# Side-chain substitutions in a minibinder directed at an RNase H domain

The target was an RNase H type-1 domain-containing protein from Bacteria division WOR-3, and the sequence used may represent one domain of it.

Target sequence: MPGIRIEIDGSSRFNPGPAGIGVRIVEKDGSVIKEISRFVGIRTNNQAEYEALLCGLRQALNFAARPIIIQTDSELIYRQVKGSYKVRNEELKRLHTQTRKLLAMLPHADLRLVPRKLNQGADKLARNASARKRTGK

The binding site lay mainly on two helical stretches of the target. One carried Arg58, Gln59, Leu61, Asn62 and Phe63, with Ala64 just beyond it, and the other carried Lys101, Leu102, Ala104 and Met105. The strand residues Lys34 and Arg38 added a positively charged edge. The binder, a three-helix protein of 68 residues, met this surface with its first two helices.

Starting binder sequence: SPPDDALEILREEIEEAARRGDEEEIRWLFNAAVNVAARARPTPRRRRLFREAGRAFREGLEEVRAAQ

Predicted complex (target, then binder):
């Protein structure tokens, strides 16, 4: 069964500051299924990255029977979710806990760390959203 | 339990999408709740949580419609 790729990125303008998330859901052949560019309020960069990941995971629940690659360019998020970095920050702990809960419903999903240059589509969506200062599509 | 946790998260996100006026997202998230419920063994608690997600879905659509 063909897999899908979910690209996620979060961006905060002043860390903390106005933040946006970007999510791209893409078929194996490169066709775009869905894009999300959403303002998420005042956040740090790491908080925005987790919000983007959580958004991507909620989207992924509609594809739970398919192989799913979720990609991030955030080493911190990747290492914390994979269990090699301890999560000390209380707000990040809350976001991390929600991430684990959603991943438990997605047995065919795998989180991958990719270079920033391979995540530019999601990055653009996140940066555009951080400039808007509004919650939106 | 993972299915119960997912249904609770999805209900909250449906309500947030409704506050944003995002009907497409409300529908997407409820479809995810249907998929979660369909793939999990039913329990009384899980049925209640799914009904709560369904209520959020209906009220969310009404809220978006009323704002148009």
């Amino acid at each position: 069964m063909p897999g899908i790729r979910i690209e996620i990125d979060g961006s905060s303008r002043f860390n903390p500051g106005p933040a946006g998330i970007g999510v791209r859901i893409v078929e194996k052949d490169g066709s775009v299924i869905k894009e999300i560019s959403r303002f998420v309020g005042i956040r740090t960069n790491n908080q925005a990255e987790y919000e983007a990941l959580l958004c991507g995971l909620r989207q992924a629940l509609n594809f739970a029977a398919r192989p799913i690659i979720i990609q991030t360019d955030s080493e911190l998020i990747y290492r914390q979710v994979k269990g090699s970095y301890k999560v000390r920050n209380e707000e990040l702990k809350r976001l991390h806990t929600q991430t684990r809960k959603l991943l438990a419903m997605l047995p065919h999903a795998d989180l991958r760390l990719v270079p920033r240059k391979l995540n530019q589509g999601a990055d653009k969506l996140a940066r555009n959203a951080s400039a808007r200062k509004r919650t939106g599509k | 339990s993972p299915p119960d946790d997912a249904l609770e998260i999805l209900r909250e996100e449906i309500e947030e999408a409704a506050r944003r006026g995002d009907e497409e997202e409300i529908r997407w998230l409820f479809n995810a709740a249907v998929n979660v419920a369909a793939r999990a063994r039913p329990t009384p608690r899980r049925r209640r949580l799914f009904r709560e997600a369904g209520r959020a879905f209906r009220e969310g659509l009404e809220e978006v419609r009323a704002a148009q």

All structures and binding effects were computed with a model, and none was measured. Each mutant was made from the running best, initially the starting binder, and compared with it.

## 1. Glu24Asp

Given Glu24Asp, the model expected diminished binding. Glu24, in binder helix 2, had only grazed target Lys137, and the shorter aspartate made no lasting contact. Elsewhere, binder Ile9 lost its packing against target Lys101, as did binder Val36 against target Leu61. These distant losses suggested a shift in fit, although its cause was unclear. The substitution was discarded.

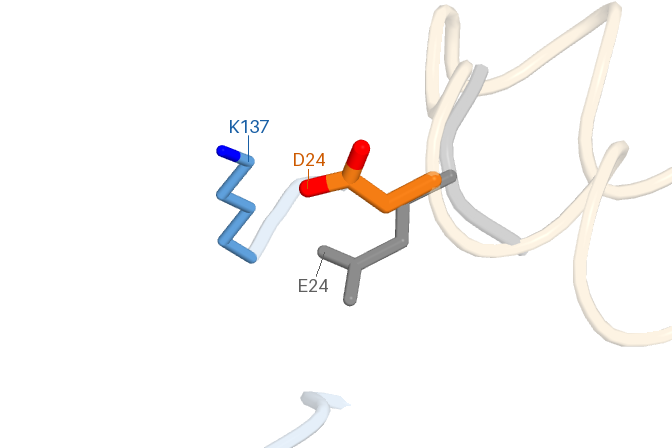
Glu24Asp beside target Lys137, with the old side chain in gray, the new in orange and the target in blue, as in all close-ups. Only one of the repeated predictions is pictured each time, with dashes for its possible hydrogen bonds; only those that persist from model to model count as bonds in the text.

## 2. Ala32Tyr

The Ala32Tyr change seemed, in the model, to hurt binding severely. Ala32, in binder helix 2, had rested on target Leu61 and shared a backbone hydrogen bond with target Asn62. With tyrosine, the binder could not be placed reliably. So close an approach probably left little room for a ring, and alanine was kept.

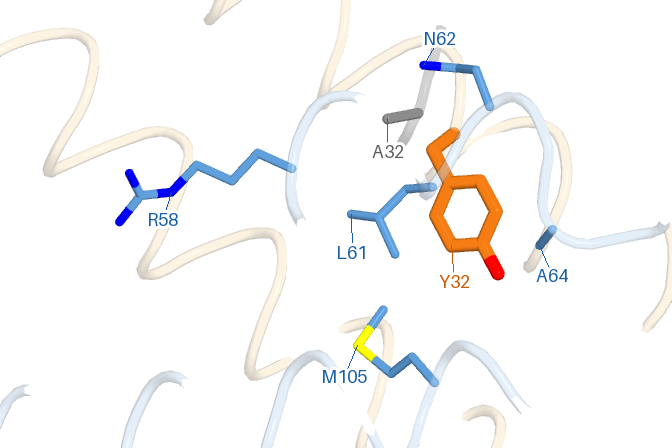
Ala32Tyr with target Arg58, Leu61, Asn62, Ala64 and Met105.

## 3. Pro2Phe, Asp5Glu, Ile9Met and Asp22Ser

The mutant carrying Pro2Phe, Asp5Glu, Ile9Met and Asp22Ser, set against the running best, was predicted to be a far weaker binder. In binder helix 1, Pro2 had lain on target Ala104 and Met105, Asp5 on Lys101, and Ile9 on Arg58, Lys101 and Leu102. Binder Asp22, in a loop, had been marginal to the interface. No dependable complex emerged. Enlarging or reshaping the helix 1 side chains may have spoiled their fit, but no single substitution could be blamed, and all were dropped.

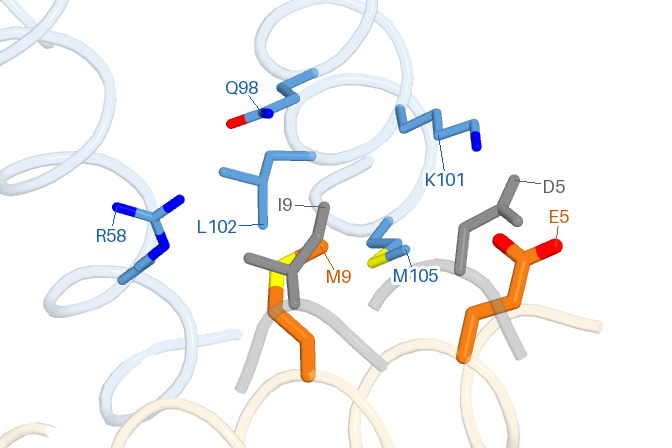
Ile9Met and Asp5Glu with target Arg58, Gln98, Lys101, Leu102 and Met105.

## 4. Ala32Phe

The Ala32Phe mutant's predicted affinity for the target decreased sharply. The close fit of alanine against target Leu61 and Asn62 again gave way to an uncertain binding mode. Since phenylalanine lacks the hydroxyl of tyrosine, the shared result pointed to ring bulk as the likely problem. Ala32 remained.

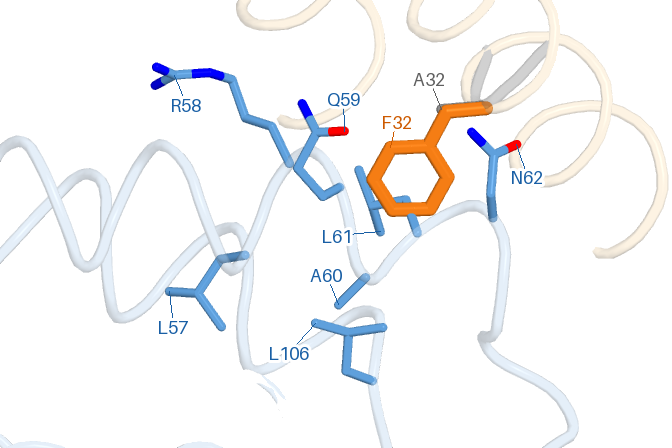
Ala32Phe laid onto the earlier design's pose, with target Arg58, Gln59, Leu61 and Asn62.

## 5. Pro3Gly, Asp22Ser, Leu29Ile and Arg39Trp

With Pro3Gly, Asp22Ser, Leu29Ile and Arg39Trp, the binder was expected to bind the target much less avidly. Binder Pro3 had contacted target Met105, and binder Arg39 target Ala64. Binder Leu29 had brushed target Arg58 and Gln59, while Asp22 was peripheral. The model found no trustworthy arrangement for the mutant. Glycine offers no side chain for packing and tryptophan demands considerable space, but neither explanation was isolated. The set was rejected.

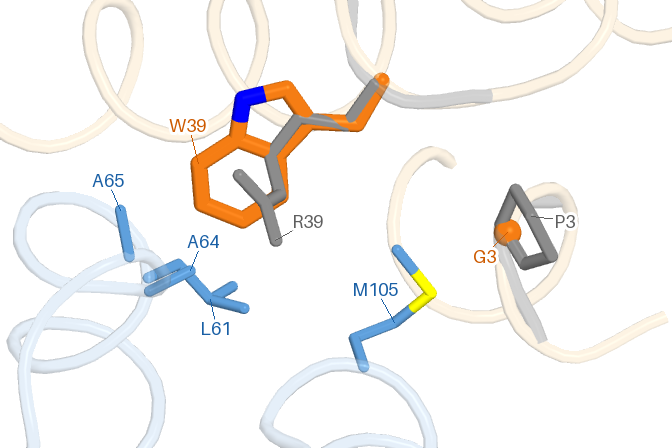
Arg39Trp and Pro3Gly laid onto the earlier design's pose, with target Leu61, Ala64, Ala65 and Met105.

## 6. Ala17Gln

Given Ala17Gln, the model expected improved binding. Ala17, in binder helix 1, had made no lasting contact, and glutamine only just reached target Arg38. The clearer changes were nearby: binder Glu13 gained a salt bridge with target Arg38, and binder Arg20 a hydrogen bond to the backbone of target Phe39. The longer polar side chain may have helped this part of the helix settle against the target strand. This mutant became the running best.

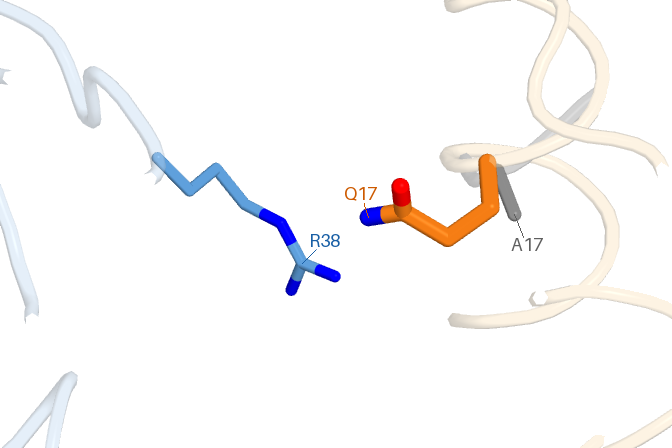
Ala17Gln beside target Arg38.

## 7. Gly54Arg

The Gly54Arg change seemed to do almost nothing to predicted binding. Position 54 lay in binder helix 3, away from the site, and neither residue engaged the target. The substitution was not retained.

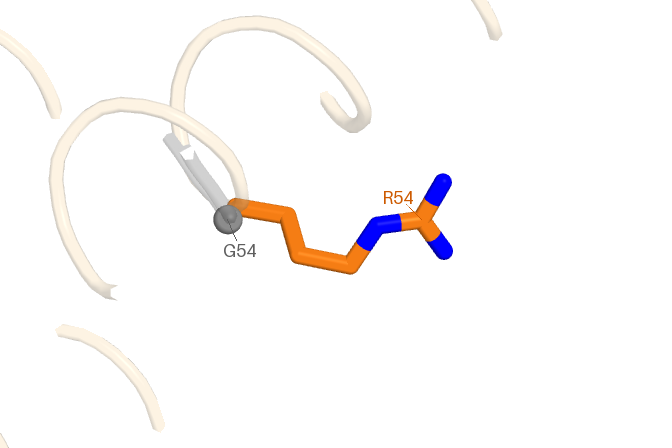
Gly54Arg, with no target residue close enough to be drawn.

## 8. Pro3Ala, Leu29Met, Ala37Lys and Arg39Met

The mutant carrying Pro3Ala, Leu29Met, Ala37Lys and Arg39Met, set against the running best, was predicted to be a stronger binder. Binder Ala3 preserved the contact with target Met105, and Met29 that with target Arg58. Binder position 37 stayed out of the interface. Whereas binder Arg39 had by now only skimmed target Ala64, Met39 packed against both Ala64 and Met105, plausibly because a flexible, nonpolar side chain suited that hydrophobic patch.

Binder Asn35 also gained a hydrogen bond to the backbone of target Leu61. In exchange, binder Trp28 lost its packing and hydrogen bond with target Gln59, and binder Asn31 its packing on target Asn62. The benefit could not be assigned to one substitution, and all four were carried forward in the new running best.

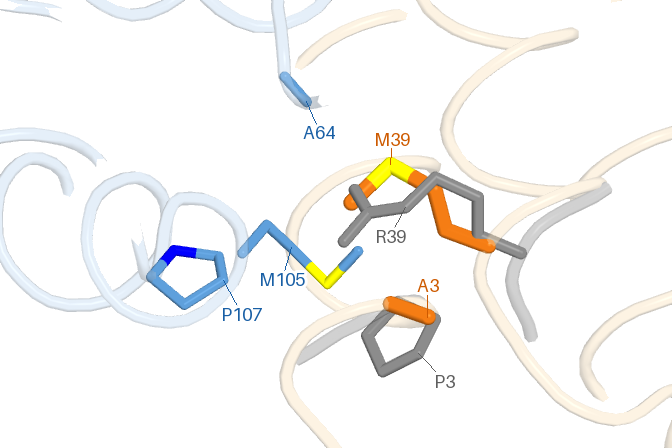
Arg39Met and Pro3Ala with target Ala64, Met105 and Pro107.

## 9. Gln17Ala, Met29Leu, Arg51Glu and Ala67Arg

With Gln17Ala, Met29Leu, Arg51Glu and Ala67Arg combined, predicted affinity for the target decreased. Binder Ala17 no longer reached target Arg38, and Leu29 merely brushed target Arg58 and Gln59, where methionine had packed on Arg58. The helix 3 substitutions made no contact. The links from binder Glu13 to target Arg38 and from binder Arg20 to target Phe39, which had arrived with Gln17, disappeared. This supported a role for glutamine, although Met29Leu may also have contributed. None of the substitutions was kept.

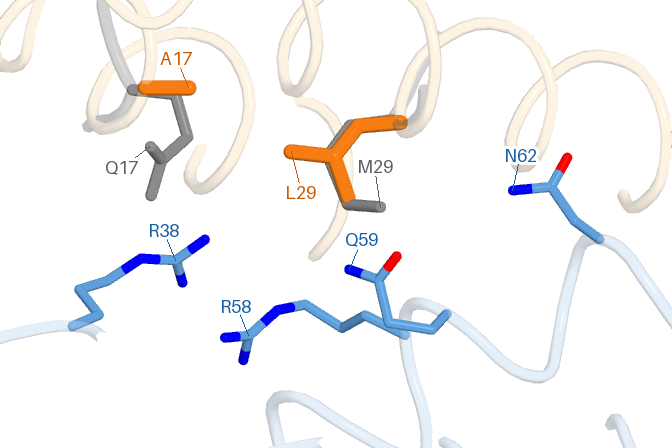
Met29Leu and Gln17Ala with target Arg38, Arg58, Gln59 and Asn62.

## 10. Met29Tyr

With Met29Tyr, the modelled binder appeared to bind the target far less avidly. Like methionine, tyrosine lay against target Arg58, and it added packing and a hydrogen bond with target Gln59. Binder Trp28 also formed hydrogen bonds to Gln59, and binder Ala6 reached target Met105.

However, binder Glu13, Arg20 and Ala32 lost their polar links to target Arg38, Phe39 and Asn62, respectively. The rigid ring probably made its local contacts at the expense of the binder's overall seating. Met29 was retained.

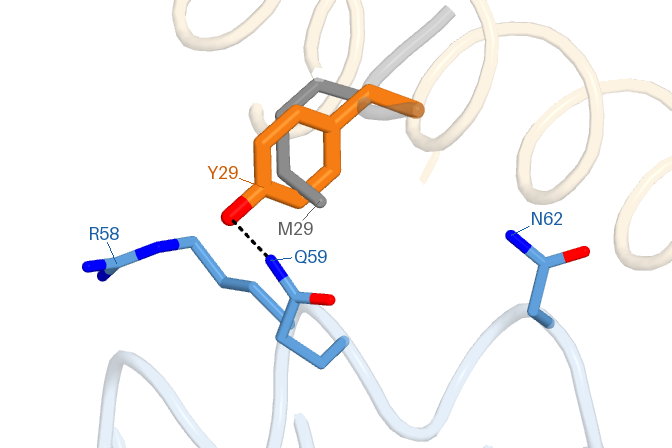
Met29Tyr with target Arg58, Gln59 and Asn62.

## 11. Ile9Asp, Gln17Glu, Glu24Met and Trp28Tyr

Given Ile9Asp, Gln17Glu, Glu24Met and Trp28Tyr, the model expected greatly diminished binding. Binder Asp9 exchanged the packing of isoleucine on target Arg58, Lys101 and Leu102 for a salt bridge with Arg58. Binder Glu17 paired with target Arg38, and binder Asp5 with target Lys101. Binder Tyr28 stayed against target Lys34 and Asn62 but touched Gln59 in place of Phe63, while position 24 remained out of contact.

Meanwhile, binder Glu25 lost its salt bridge with target Arg38, and binder Arg20 its bond to target Phe39. The new charge pairs probably could not repay the lost nonpolar packing, though the individual effects were not separated. The mutant was discarded.

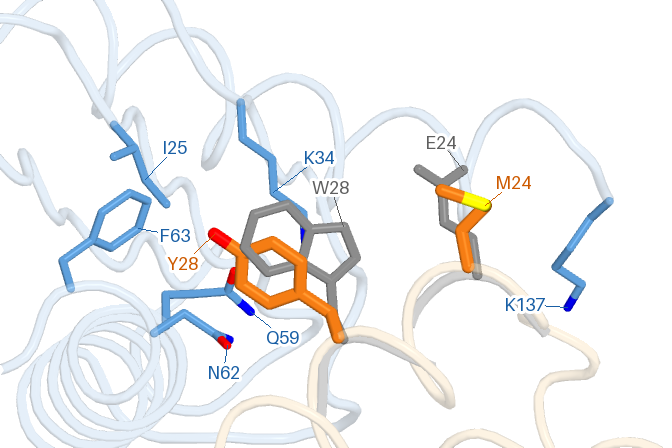
Trp28Tyr and Glu24Met with target Lys34, Gln59, Asn62, Phe63 and Lys137.

## 12. Val36Met

The Val36Met change seemed to hurt predicted binding considerably. Val36, in binder helix 2, had packed on target Leu61. Methionine kept that contact and extended to target Met105, but binder Met39 lost its own contact with Met105. Binder Trp28 regained a hydrogen bond to target Gln59. The two binder methionines may have competed for the same space, and the compact valine was kept.

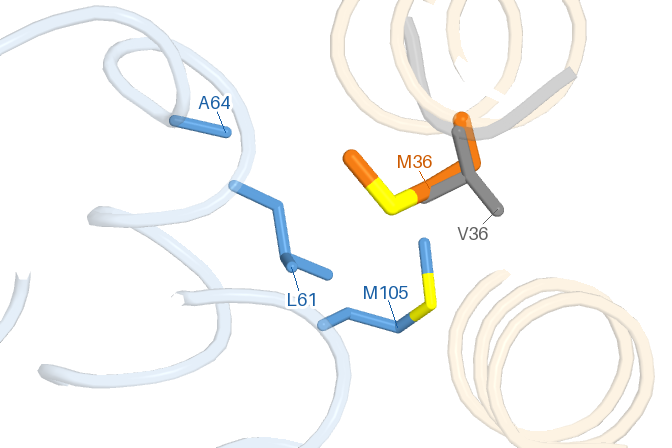
Val36Met with target Leu61, Ala64 and Met105.

## 13. Glu8Asp

The Glu8Asp mutant, set against the running best, was predicted to be a roughly equivalent binder. Neither acid at this position in binder helix 1 contacted the target, and the charge was conserved. Glu8 stayed in place.

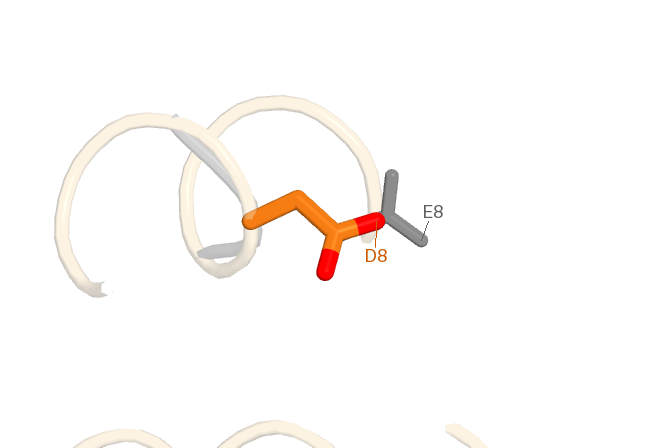
Glu8Asp, with no target residue near enough to be drawn.

## 14. Glu13Asp

The Glu13Asp mutant's predicted affinity for the target was essentially maintained. Binder Glu13 had formed salt bridges with target Arg38 and Arg58. Aspartate kept the bridge and packing with Arg58 but no longer reached Arg38, while binder Met29 gained contact with target Gln59. The Arg38 bridge therefore appeared dispensable, and was unlikely by itself to explain the earlier benefit of Gln17. The running best kept Glu13.

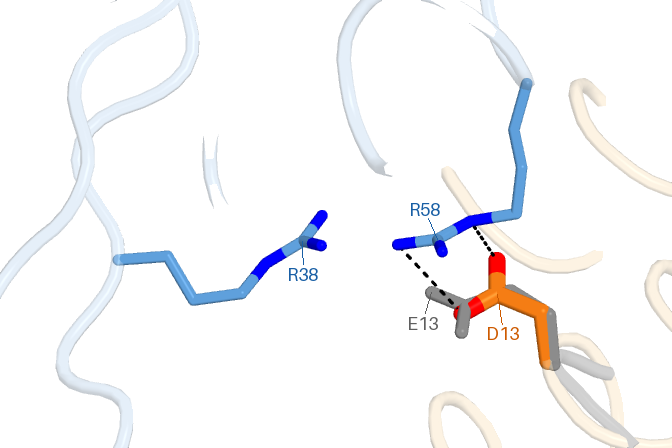
Glu13Asp with target Arg38 and Arg58.

## 15. Glu25Asp

With Glu25Asp, the binder was expected to bind the target less avidly. Glu25, in binder helix 2, had formed salt bridges with target Lys34 and Arg38 and a hydrogen bond with target Gln59. Aspartate preserved the bridges but lost the hydrogen bond. Binder Asn31 also lost its bond to target Asn62, although binder Asn35 gained one to that residue's backbone and binder Met29 touched Gln59. Reach, as well as charge, seemed to matter here, and glutamate was retained.

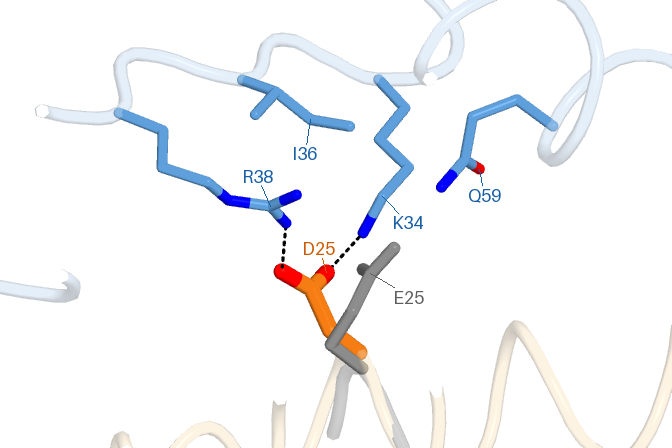
Glu25Asp with target Lys34, Ile36, Arg38 and Gln59.

## 16. Asp5Glu, Glu13Arg, Glu16Arg and Asn35Asp

Given Asp5Glu, Glu13Arg, Glu16Arg and Asn35Asp, the model expected much weaker binding. Binder Asp5 had lain against target Lys101, and Glu13 had paired with target Arg38 and Arg58, while Glu16 had been free. Binder Asn35 had hydrogen-bonded to target Asn62 and the Leu61 backbone. The mutant could not be positioned with confidence. Arginine at binder position 13 would probably be repelled by the target arginines, and aspartate cannot donate hydrogen bonds as asparagine does. The cause remained unresolved, and the set was dropped.

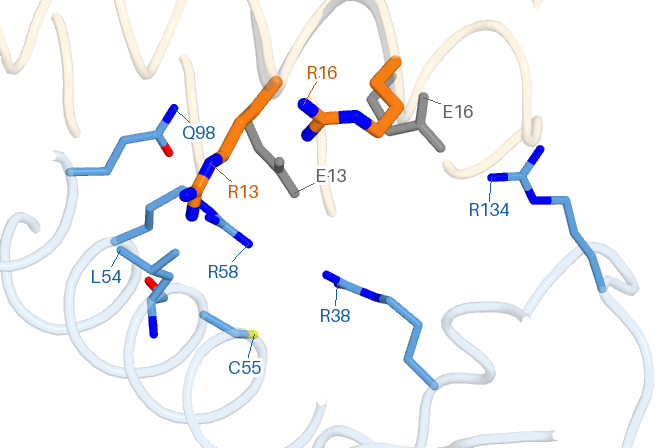
Glu13Arg and Glu16Arg laid onto the earlier design's pose, with target Arg38, Arg58, Gln98 and Arg134.

## 17. Glu25Lys

The Glu25Lys change seemed, by prediction, to hurt binding badly. It put a positive charge where glutamate had engaged target Lys34, Arg38 and Gln59, and no reliable complex was obtained. Repulsion was the likely cause, consistent with the milder penalty for aspartate, which had preserved the negative charge. Glu25 remained.

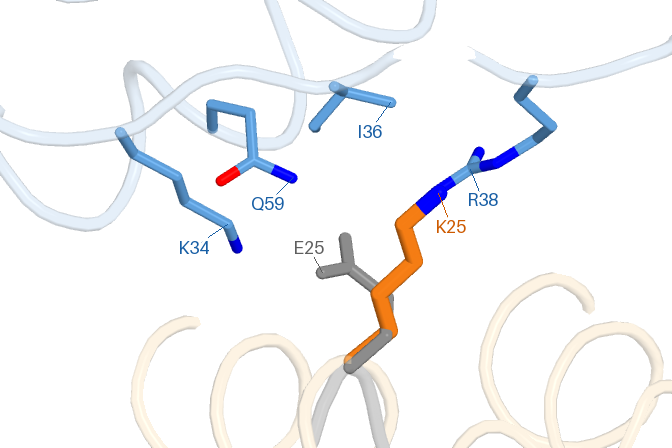
Glu25Lys laid onto the earlier design's pose, with target Lys34, Ile36, Arg38 and Gln59.

## 18. Glu16Leu

The Glu16Leu mutant, set against the running best, was predicted to bind about equally well. Neither side chain at this position in binder helix 1 made a lasting target contact, so the lost charge apparently mattered little. The substitution was not adopted.

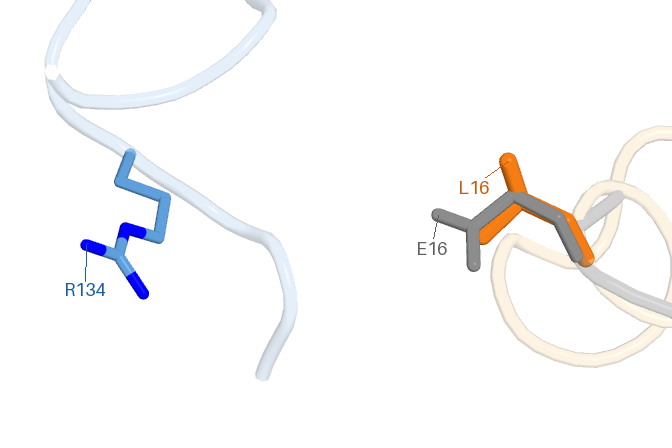
Glu16Leu near target Arg134.

## The best design and the requirements of the site

The best design overall was mutant 8, which differed from the start by Pro3Ala, Ala17Gln, Leu29Met, Ala37Lys and Arg39Met. Its interface was modelled with confidence, and its predicted binding was far better than that of the starting binder.

Final binder sequence: SPADDALEILREEIEEQARRGDEEEIRWMFNAAVNVKAMARPTPRRRRLFREAGRAFREGLEEVRAAQ

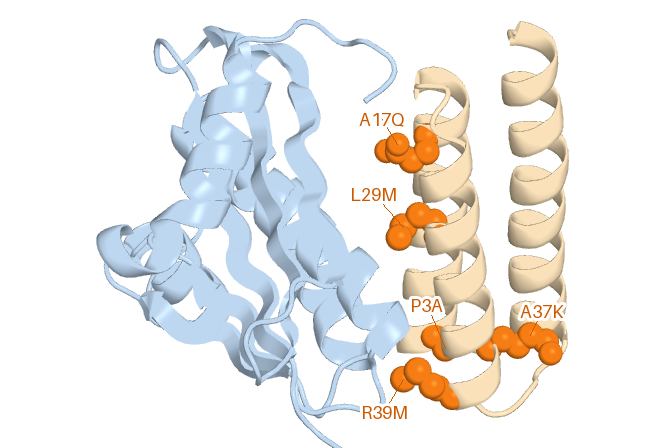
The whole final complex, with the target in pale blue, the binder in pale orange and the side chains that differ from the start as orange spheres.

Against target Leu61, the predictions favored compact nonpolar side chains: alanine at binder position 32 and valine at 36, with Leu10 alongside. The best design also placed Ile9 against target Arg58, Lys101 and Leu102, Trp28 against Lys34, Asn62 and Phe63, Met29 against Arg58, and Met39 against Ala64 and Met105. Support for these four binder residues came largely from combined substitutions and was less certain. The binder amides Asn31 and Asn35 supplied hydrogen bonds to target Asn62.

Toward the target's basic residues, the predictions favored glutamate at binder position 25, long enough to reach Gln59 as well as Lys34 and Arg38, and glutamine at 17. Either acid served at binder position 13, facing Arg58, and the single substitutions at 8, 16 and 54 made little difference. They disfavored aromatic rings at binder positions 29 and 32, methionine at 36, aspartate at 24 or 25, and above all at 25 a positive charge. Added contacts were not favored when they came at the cost of the existing fit.